The binder covers a largely helical surface of the cell filamentation protein Fic from Pseudomonadota, reaching across neighboring loops to a small patch of strands. Much of this surface is nonpolar, with threonines and charged side chains scattered through it.

Target sequence: MVRATGETAQWTLGKITAVRELVEHTAAYVRRVAPKQYSRELIDLIFVQPYCRIENVVEAGIAKRQTASTYLHTLVNAGVLREKPIGLNKLFLNSRFLTVLTQESNQFKKFGAVANVRARRGK

Starting minibinder, 72 residues: SMEELFKRLVQPYINAAKTEMEFFPKGSKNYKSLESILADFTDLHDNGEKYSEEEKHRILMDRVHELAEIMQ

The predicted pose of the binder on its target:
């Protein structure tokens, strides 16, 4: 069935598109709310997989250990990541990314989605 | 290409399975299941050309369901 083959390609493209949209939405948000900690490399890193750790940031050459920890905790405080313990260490979960990866839906919750009323009155 | 896009899609699942294995003792049921899941994701990523598009999607989604159950 031709539609079955086209549906598989559509599914792959749909997931990739949703992830790309989430990356750009996350990047725009972090650049706005945490410009000192923002870099494209950091954003790309937290989308390598839904779990990230301090060593991933260090191994990527983005920052040394102390600064890498500050970056990831800044993203936790901003609501981008959630901190999870694993043994004596910590993981940083990109929950929107995990949802897109594991659920049928390609929808994700926007950052700052409720600002539409108050942002329009920005005086 | 579609093959490059599929590899890009599979990579985060590979990375997630590797990380999830750290939650379980070696030799446990879930650890062994995750080894099998990781092997299939890796095969799809590296050797995807030997599969039809329908086979790639079916295998990926079956193993993603299993991974999601373990992650619960």

The binder meets the target through its helices 1 and 3. All structures and binding outcomes here come from computational prediction, not measurement. Each trial alters the best design so far, called the incumbent, and is compared with it.

## Trial 1: F23W

Binder Phe23, in helix 1, rests on the target's strand residues Ile86 and Leu91. If we introduce F23W, what we see is much looser predicted binding. Trp23 leaves both for target Asn89, perhaps because the larger ring does not fit the patch. We keep the starting design.

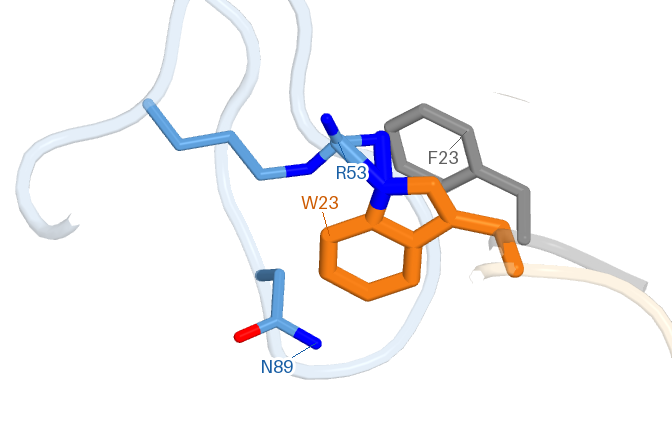
F23W near target Arg53 and Asn89, with the old binder laid onto the new pose (old side chain gray, new orange, target residues blue). Dashes in these pictures mark polar contacts in a single prediction; only those that persist from model to model count as bonds in the text.

## Trial 2: F6L

Binder Phe6, in helix 1, only grazes target Thr12. For binding to the target, F6L is predicted to be beneficial. Leu6 makes equally little contact, though binder Phe23 now reaches target Lys84. The benefit may be indirect, through how the helix settles. F6L is carried forward.

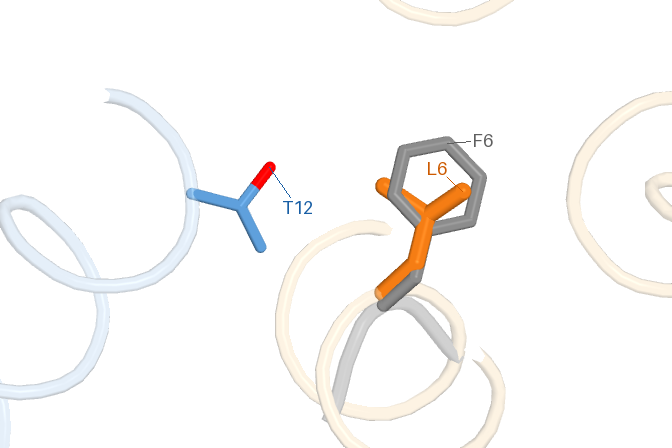
F6L beside target Thr12.

## Trial 3: L6E

The binder's new Leu6, brushing target Thr12, becomes glutamate. In the prediction, L6E seems to hurt. Glu6 still brushes Thr12, but the backbone of binder Glu53 loses a hydrogen bond to target Thr8. A charge may be unwelcome where a nonpolar side chain sat. Leu6 stays.

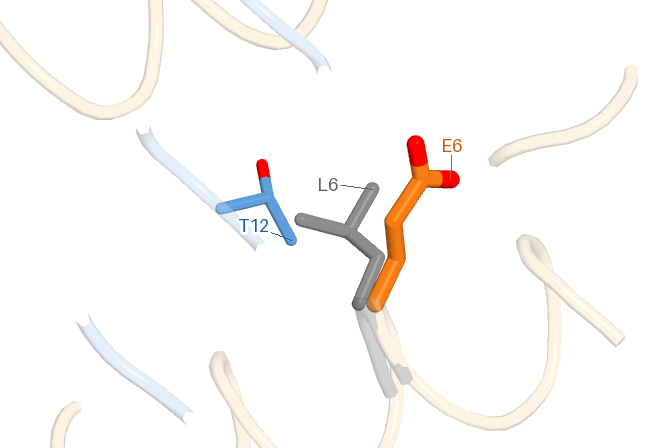
L6E beside target Thr12.

## Trial 4: M61R

Binder Met61, in helix 3, lies against target Trp11. With M61R, predicted affinity improves over the incumbent. Arg61 keeps that contact, and arginine's flat, charged tip generally suits aromatic rings. Binder His57 also gains packing with target Ala9 and Thr12 and a hydrogen bond to the latter. These gains may outweigh contacts lost by binder Met2, Leu9 and Glu53. M61R joins the incumbent.

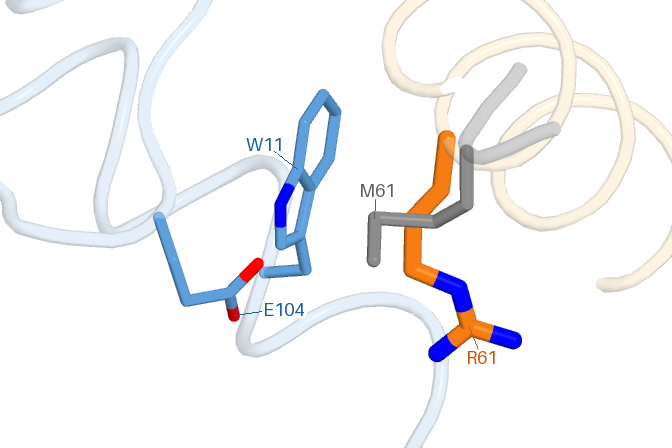
M61R with target Trp11 and Glu104.

## Trial 5: L60Q

Binder Leu60, in helix 3, also leans on target Trp11. Adding L60Q is expected to make binding weaker. Gln60 still meets the ring, but an amide is probably a poorer partner for it. Binder His57 loses its hold on target Ala9 and Thr12, and new helix 1 contacts apparently do not compensate. We keep Leu60.

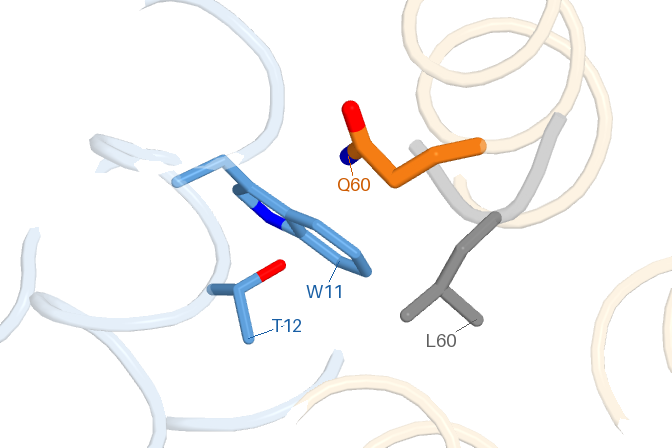
L60Q with target Trp11 and Thr12.

## Trial 6: L6I

The L6I variant replaces binder Leu6, in faint contact with target Thr12, with its isomer. It is predicted to be neither stronger nor weaker than the incumbent. Ile6 touches Thr12 just as lightly, suggesting that branching matters little here. The incumbent stands.

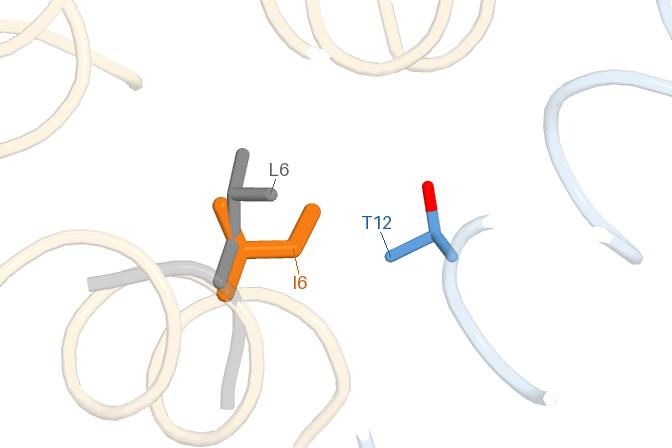
L6I beside target Thr12.

## Trial 7: M2H, L9Q and E54L

In binder helix 1, Met2 grazes target Leu13, and Leu9 lies on target Lys15 and Ile16. In helix 3, Glu54 skims target Thr8. If we introduce M2H, L9Q and E54L, we see steady predicted binding. His2 has no stable contact, Gln9 keeps only Ile16, and Leu54 settles against Thr8. Gains and losses may cancel, or each may be small. None is kept.

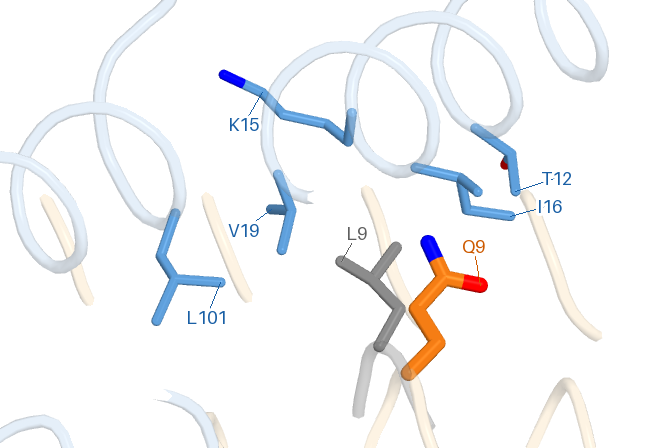
L9Q among target Thr12, Lys15, Ile16, Val19 and Leu101.

## Trial 8: Y13F

Binder Tyr13, in helix 1, presses against target Leu101 and hydrogen bonds to its backbone. For predicted binding, Y13F is strongly detrimental. Phe13 preserves the packing but cannot form the bond. Elsewhere, binder Arg61 gains a salt bridge with target Glu104, and binder Val64 leaves target Trp11. Since only a hydroxyl is removed, its hydrogen bond is likely an important anchor. Tyr13 stays.

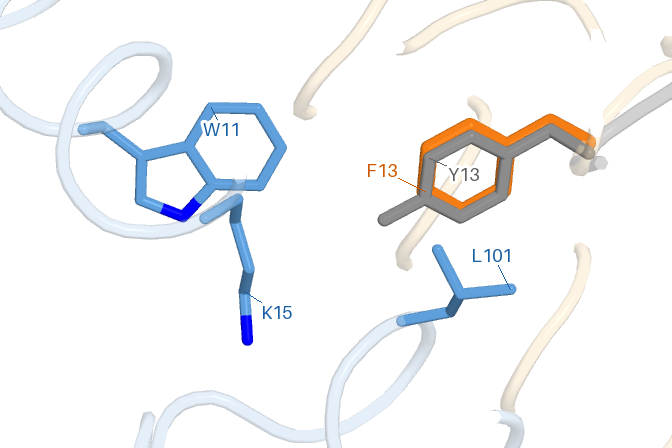
Y13F with target Trp11, Lys15 and Leu101.

## Trial 9: L9M

Binder Leu9 sits against target Lys15 and Ile16. The L9M change seems to hurt modelled binding. Met9 keeps both partners and adds target Thr12, so the contacts do not explain the result. One possibility is the cost of ordering a flexible side chain. We retain leucine.

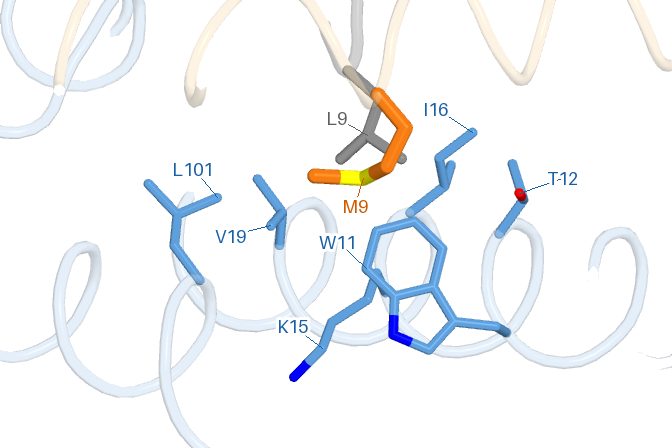
L9M among target Trp11, Thr12, Lys15, Ile16, Val19 and Leu101.

## Trial 10: L9W, P12D and F23Y

Along binder helix 1, Leu9 touches target Lys15 and Ile16; Pro12 touches target Val48, Pro50 and Phe97; and Phe23 touches target Tyr51, Lys84, Ile86 and Leu91. With L9W, P12D and F23Y, predicted affinity falls far below the incumbent's. The binder cannot be placed reliably, so its new contacts are unknown. Added bulk or a charge in a nonpolar patch could be responsible, but we cannot single out one change. All are discarded.

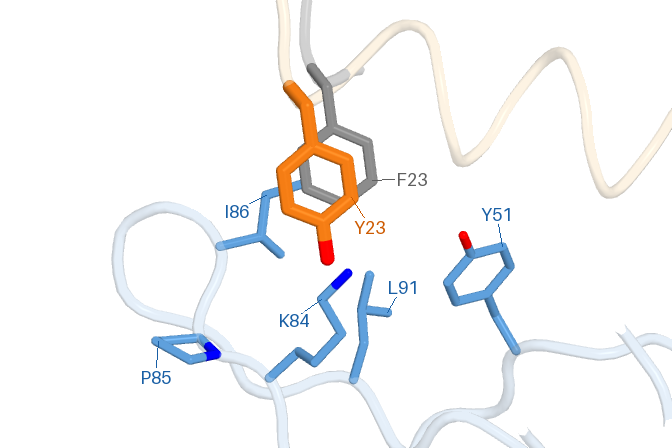
F23Y with target Tyr51, Lys84, Pro85, Ile86 and Leu91.

## Trial 11: T19M

Binder Thr19, in helix 1, nestles against target Tyr51 and Leu91. Adding T19M is expected to make binding much weaker. Met19 keeps both partners, but among other shifts, binder Glu22 loses target Ile86 and binder Phe23 loses target Lys84. The longer side chain may push its neighbors away from the strands. Thr19 remains.

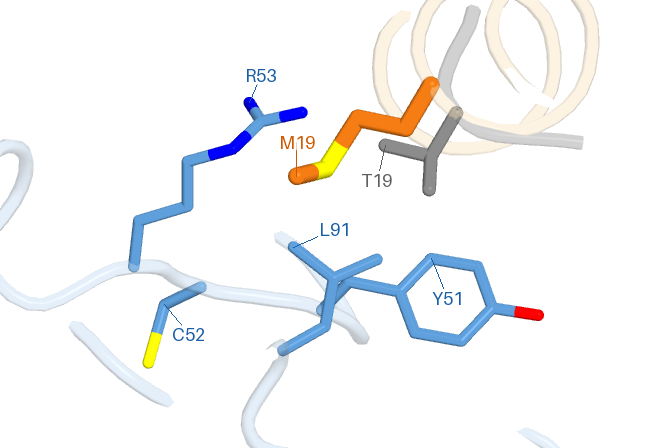
T19M with target Tyr51, Cys52, Arg53 and Leu91.

## Trial 12: L5D, P12A and A16L

In binder helix 1, Leu5 skims target Ile16 and Arg20; Pro12 rests on target Val48, Pro50 and Phe97; and Ala16 scarcely reaches target Pro50 and Tyr51. Built from the incumbent, the variant with L5D, P12A and A16L is predicted to be the stronger binder.

Asp5 lies against Ile16 and forms a salt bridge with Arg20. Ala12 retains only Phe97, while Leu16 fits against target Pro50, Tyr51 and Leu98. Binder Thr19 and Met71 give up some packing. Pairing a charge and filling a nonpolar gap are both plausible gains, though neither is tested alone. All three changes are carried forward.

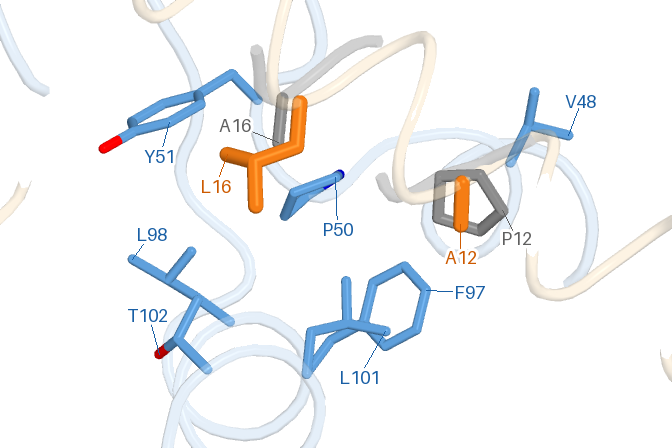
P12A and A16L among target Val48, Pro50, Tyr51, Phe97, Leu98, Leu101 and Thr102.

## Trial 13: L6F

Binder Leu6 now grazes target Thr12 and Ile16. The L6F change, restoring the original residue, seems to do nothing to predicted binding. Phe6 rests on Thr12, while binder Met2 loses target Leu13. Leucine's earlier advantage may therefore depend on the surrounding sequence. The incumbent keeps Leu6.

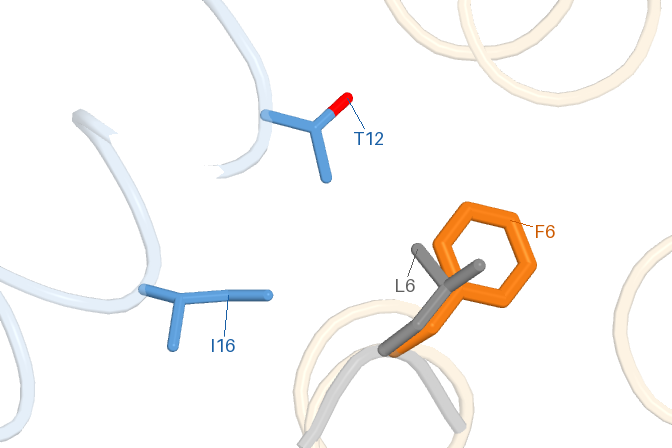
L6F with target Thr12 and Ile16.

## Trial 14: Q11L

Binder Gln11, in helix 1, just reaches target Val48. With Q11L, the incumbent's predicted affinity is retained. Leu11 meets Val48 more fully, and binder Thr19 and Glu20 gain packing, but binder Leu9 and Leu16 lose some. This looks like an even exchange, and it is not adopted.

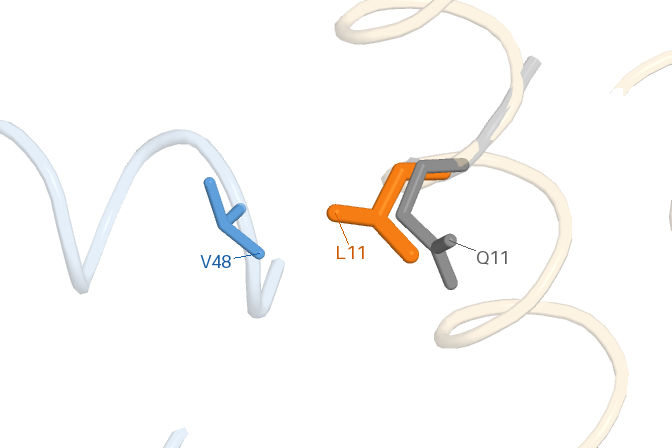
Q11L beside target Val48.

## Trial 15: Q11F, N15T and M71N

In binder helix 1, Gln11 brushes target Val48, while Asn15 hydrogen bonds to that residue's backbone and touches target Gln49. In helix 3, Met71 lies on target Leu98 and Thr102. Adding Q11F, N15T and M71N is expected to make binding no different. Phe11 sits against Val48, Thr15 keeps only Gln49, and Asn71 nearly loses both partners. Binder Glu20 also loses its hydrogen bond to target Tyr51. The new ring may offset these losses, or they may matter little. The incumbent stands.

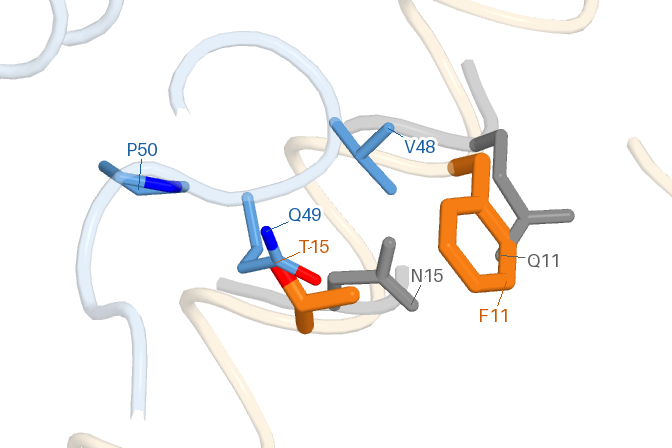
N15T and Q11F with target Val48, Gln49 and Pro50.

## Trial 16: F23I

Binder Phe23 spans target Tyr51, Lys84, Ile86 and Leu91. For predicted binding, F23I is neutral. Yet Ile23 makes no lasting contact, and binder Met2, Glu20 and Glu22 lose interactions too. The contacts do not account for this tolerance, which suggests that tryptophan's earlier penalty came from bulk more than from lost packing. Phe23 stays.

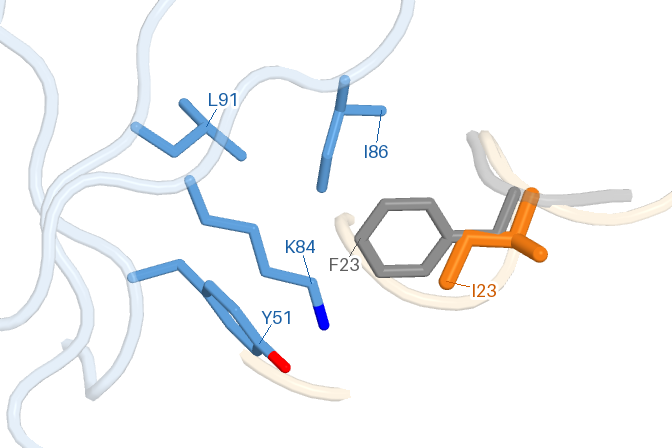
F23I with target Tyr51, Lys84, Ile86 and Leu91.

## Trial 17: E20F

Binder Glu20, in helix 1, hydrogen bonds to target Tyr51. The E20F change seems to leave computed binding as it is. Phe20 lies against Tyr51 instead, so nonpolar contact may substitute for the bond. Binder Gln11 and Ala12 gain target Val48, while binder Leu9 and Glu22 lose packing. We keep Glu20.

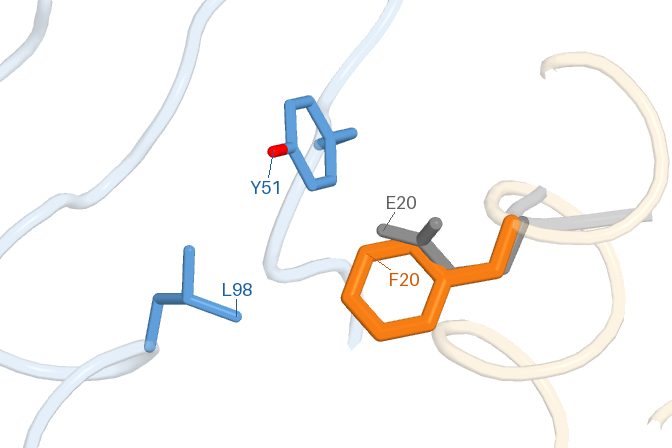
E20F with target Tyr51 and Leu98.

## Trial 18: A68S

Binder Ala68, in helix 3, touches target Thr102. The A68S variant is predicted to be neither stronger nor weaker than the incumbent. Ser68 keeps the contact and adds a hydrogen bond to the backbone of Thr102, but binder His65 loses one to target Glu104. The new bond may merely repay that loss and the cost of shedding water. Ala68 remains.

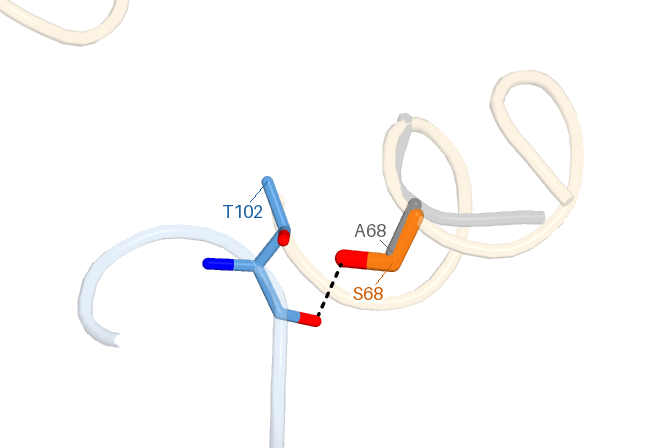
A68S beside target Thr102.

## Trial 19: E20W

Binder Glu20, hydrogen bonded to target Tyr51, now becomes tryptophan. If we introduce E20W, what we see is steady predicted binding. Trp20 also hydrogen bonds to Tyr51, and the surrounding contacts shift as they do with phenylalanine. This position probably has room for quite different side chains. The change is not kept.

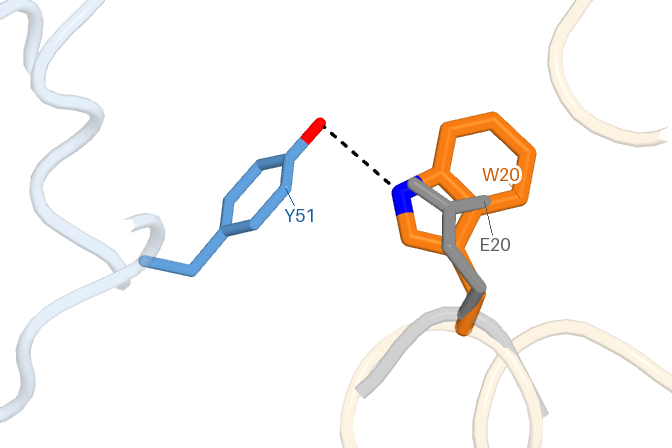
E20W beside target Tyr51.

## What the target wants from a binder

The best design is the one from trial 12, carrying L5D, F6L, P12A, A16L and M61R. It is predicted to bind far better than the starting design, and its interface is modelled with confidence.

Final sequence: SMEEDLKRLVQAYINLAKTEMEFFPKGSKNYKSLESILADFTDLHDNGEKYSEEEKHRILRDRVHELAEIMQ

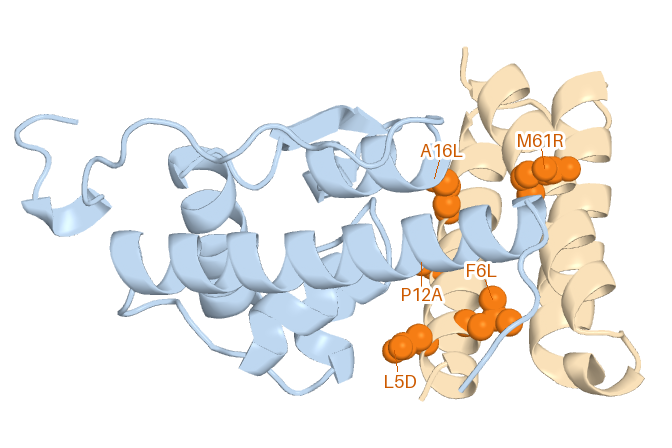
The whole final complex, with the target pale blue, the binder pale orange and the side chains that differ from the start as orange spheres.

Along binder helix 1, the predictions favor tyrosine at 13, hydrogen bonded to the backbone of target Leu101, and a compact residue such as threonine at 19, against target Tyr51. They also favor, as a set, aspartate at 5 beside target Arg20, alanine at 12 over target Phe97, and leucine at 16 among target Pro50, Tyr51 and Leu98. Leucine serves well at binder positions 6 and 9, although 6 accepts other nonpolar residues.

On binder helix 3, the predictions favor leucine at 60 and arginine at 61 around target Trp11, in an arrangement that lets binder His57 hydrogen bond to target Thr12. Binder positions 11, 20 and 68 tolerate the replacements tried, but new contacts there bring no predicted gain.

The predictions argue most strongly against removing the binder's hydroxyl at 13, placing methionine at 19 or tryptophan at 23, and combining L9W, P12D and F23Y. They also disfavor glutamate at 6, methionine at 9 and glutamine at 60.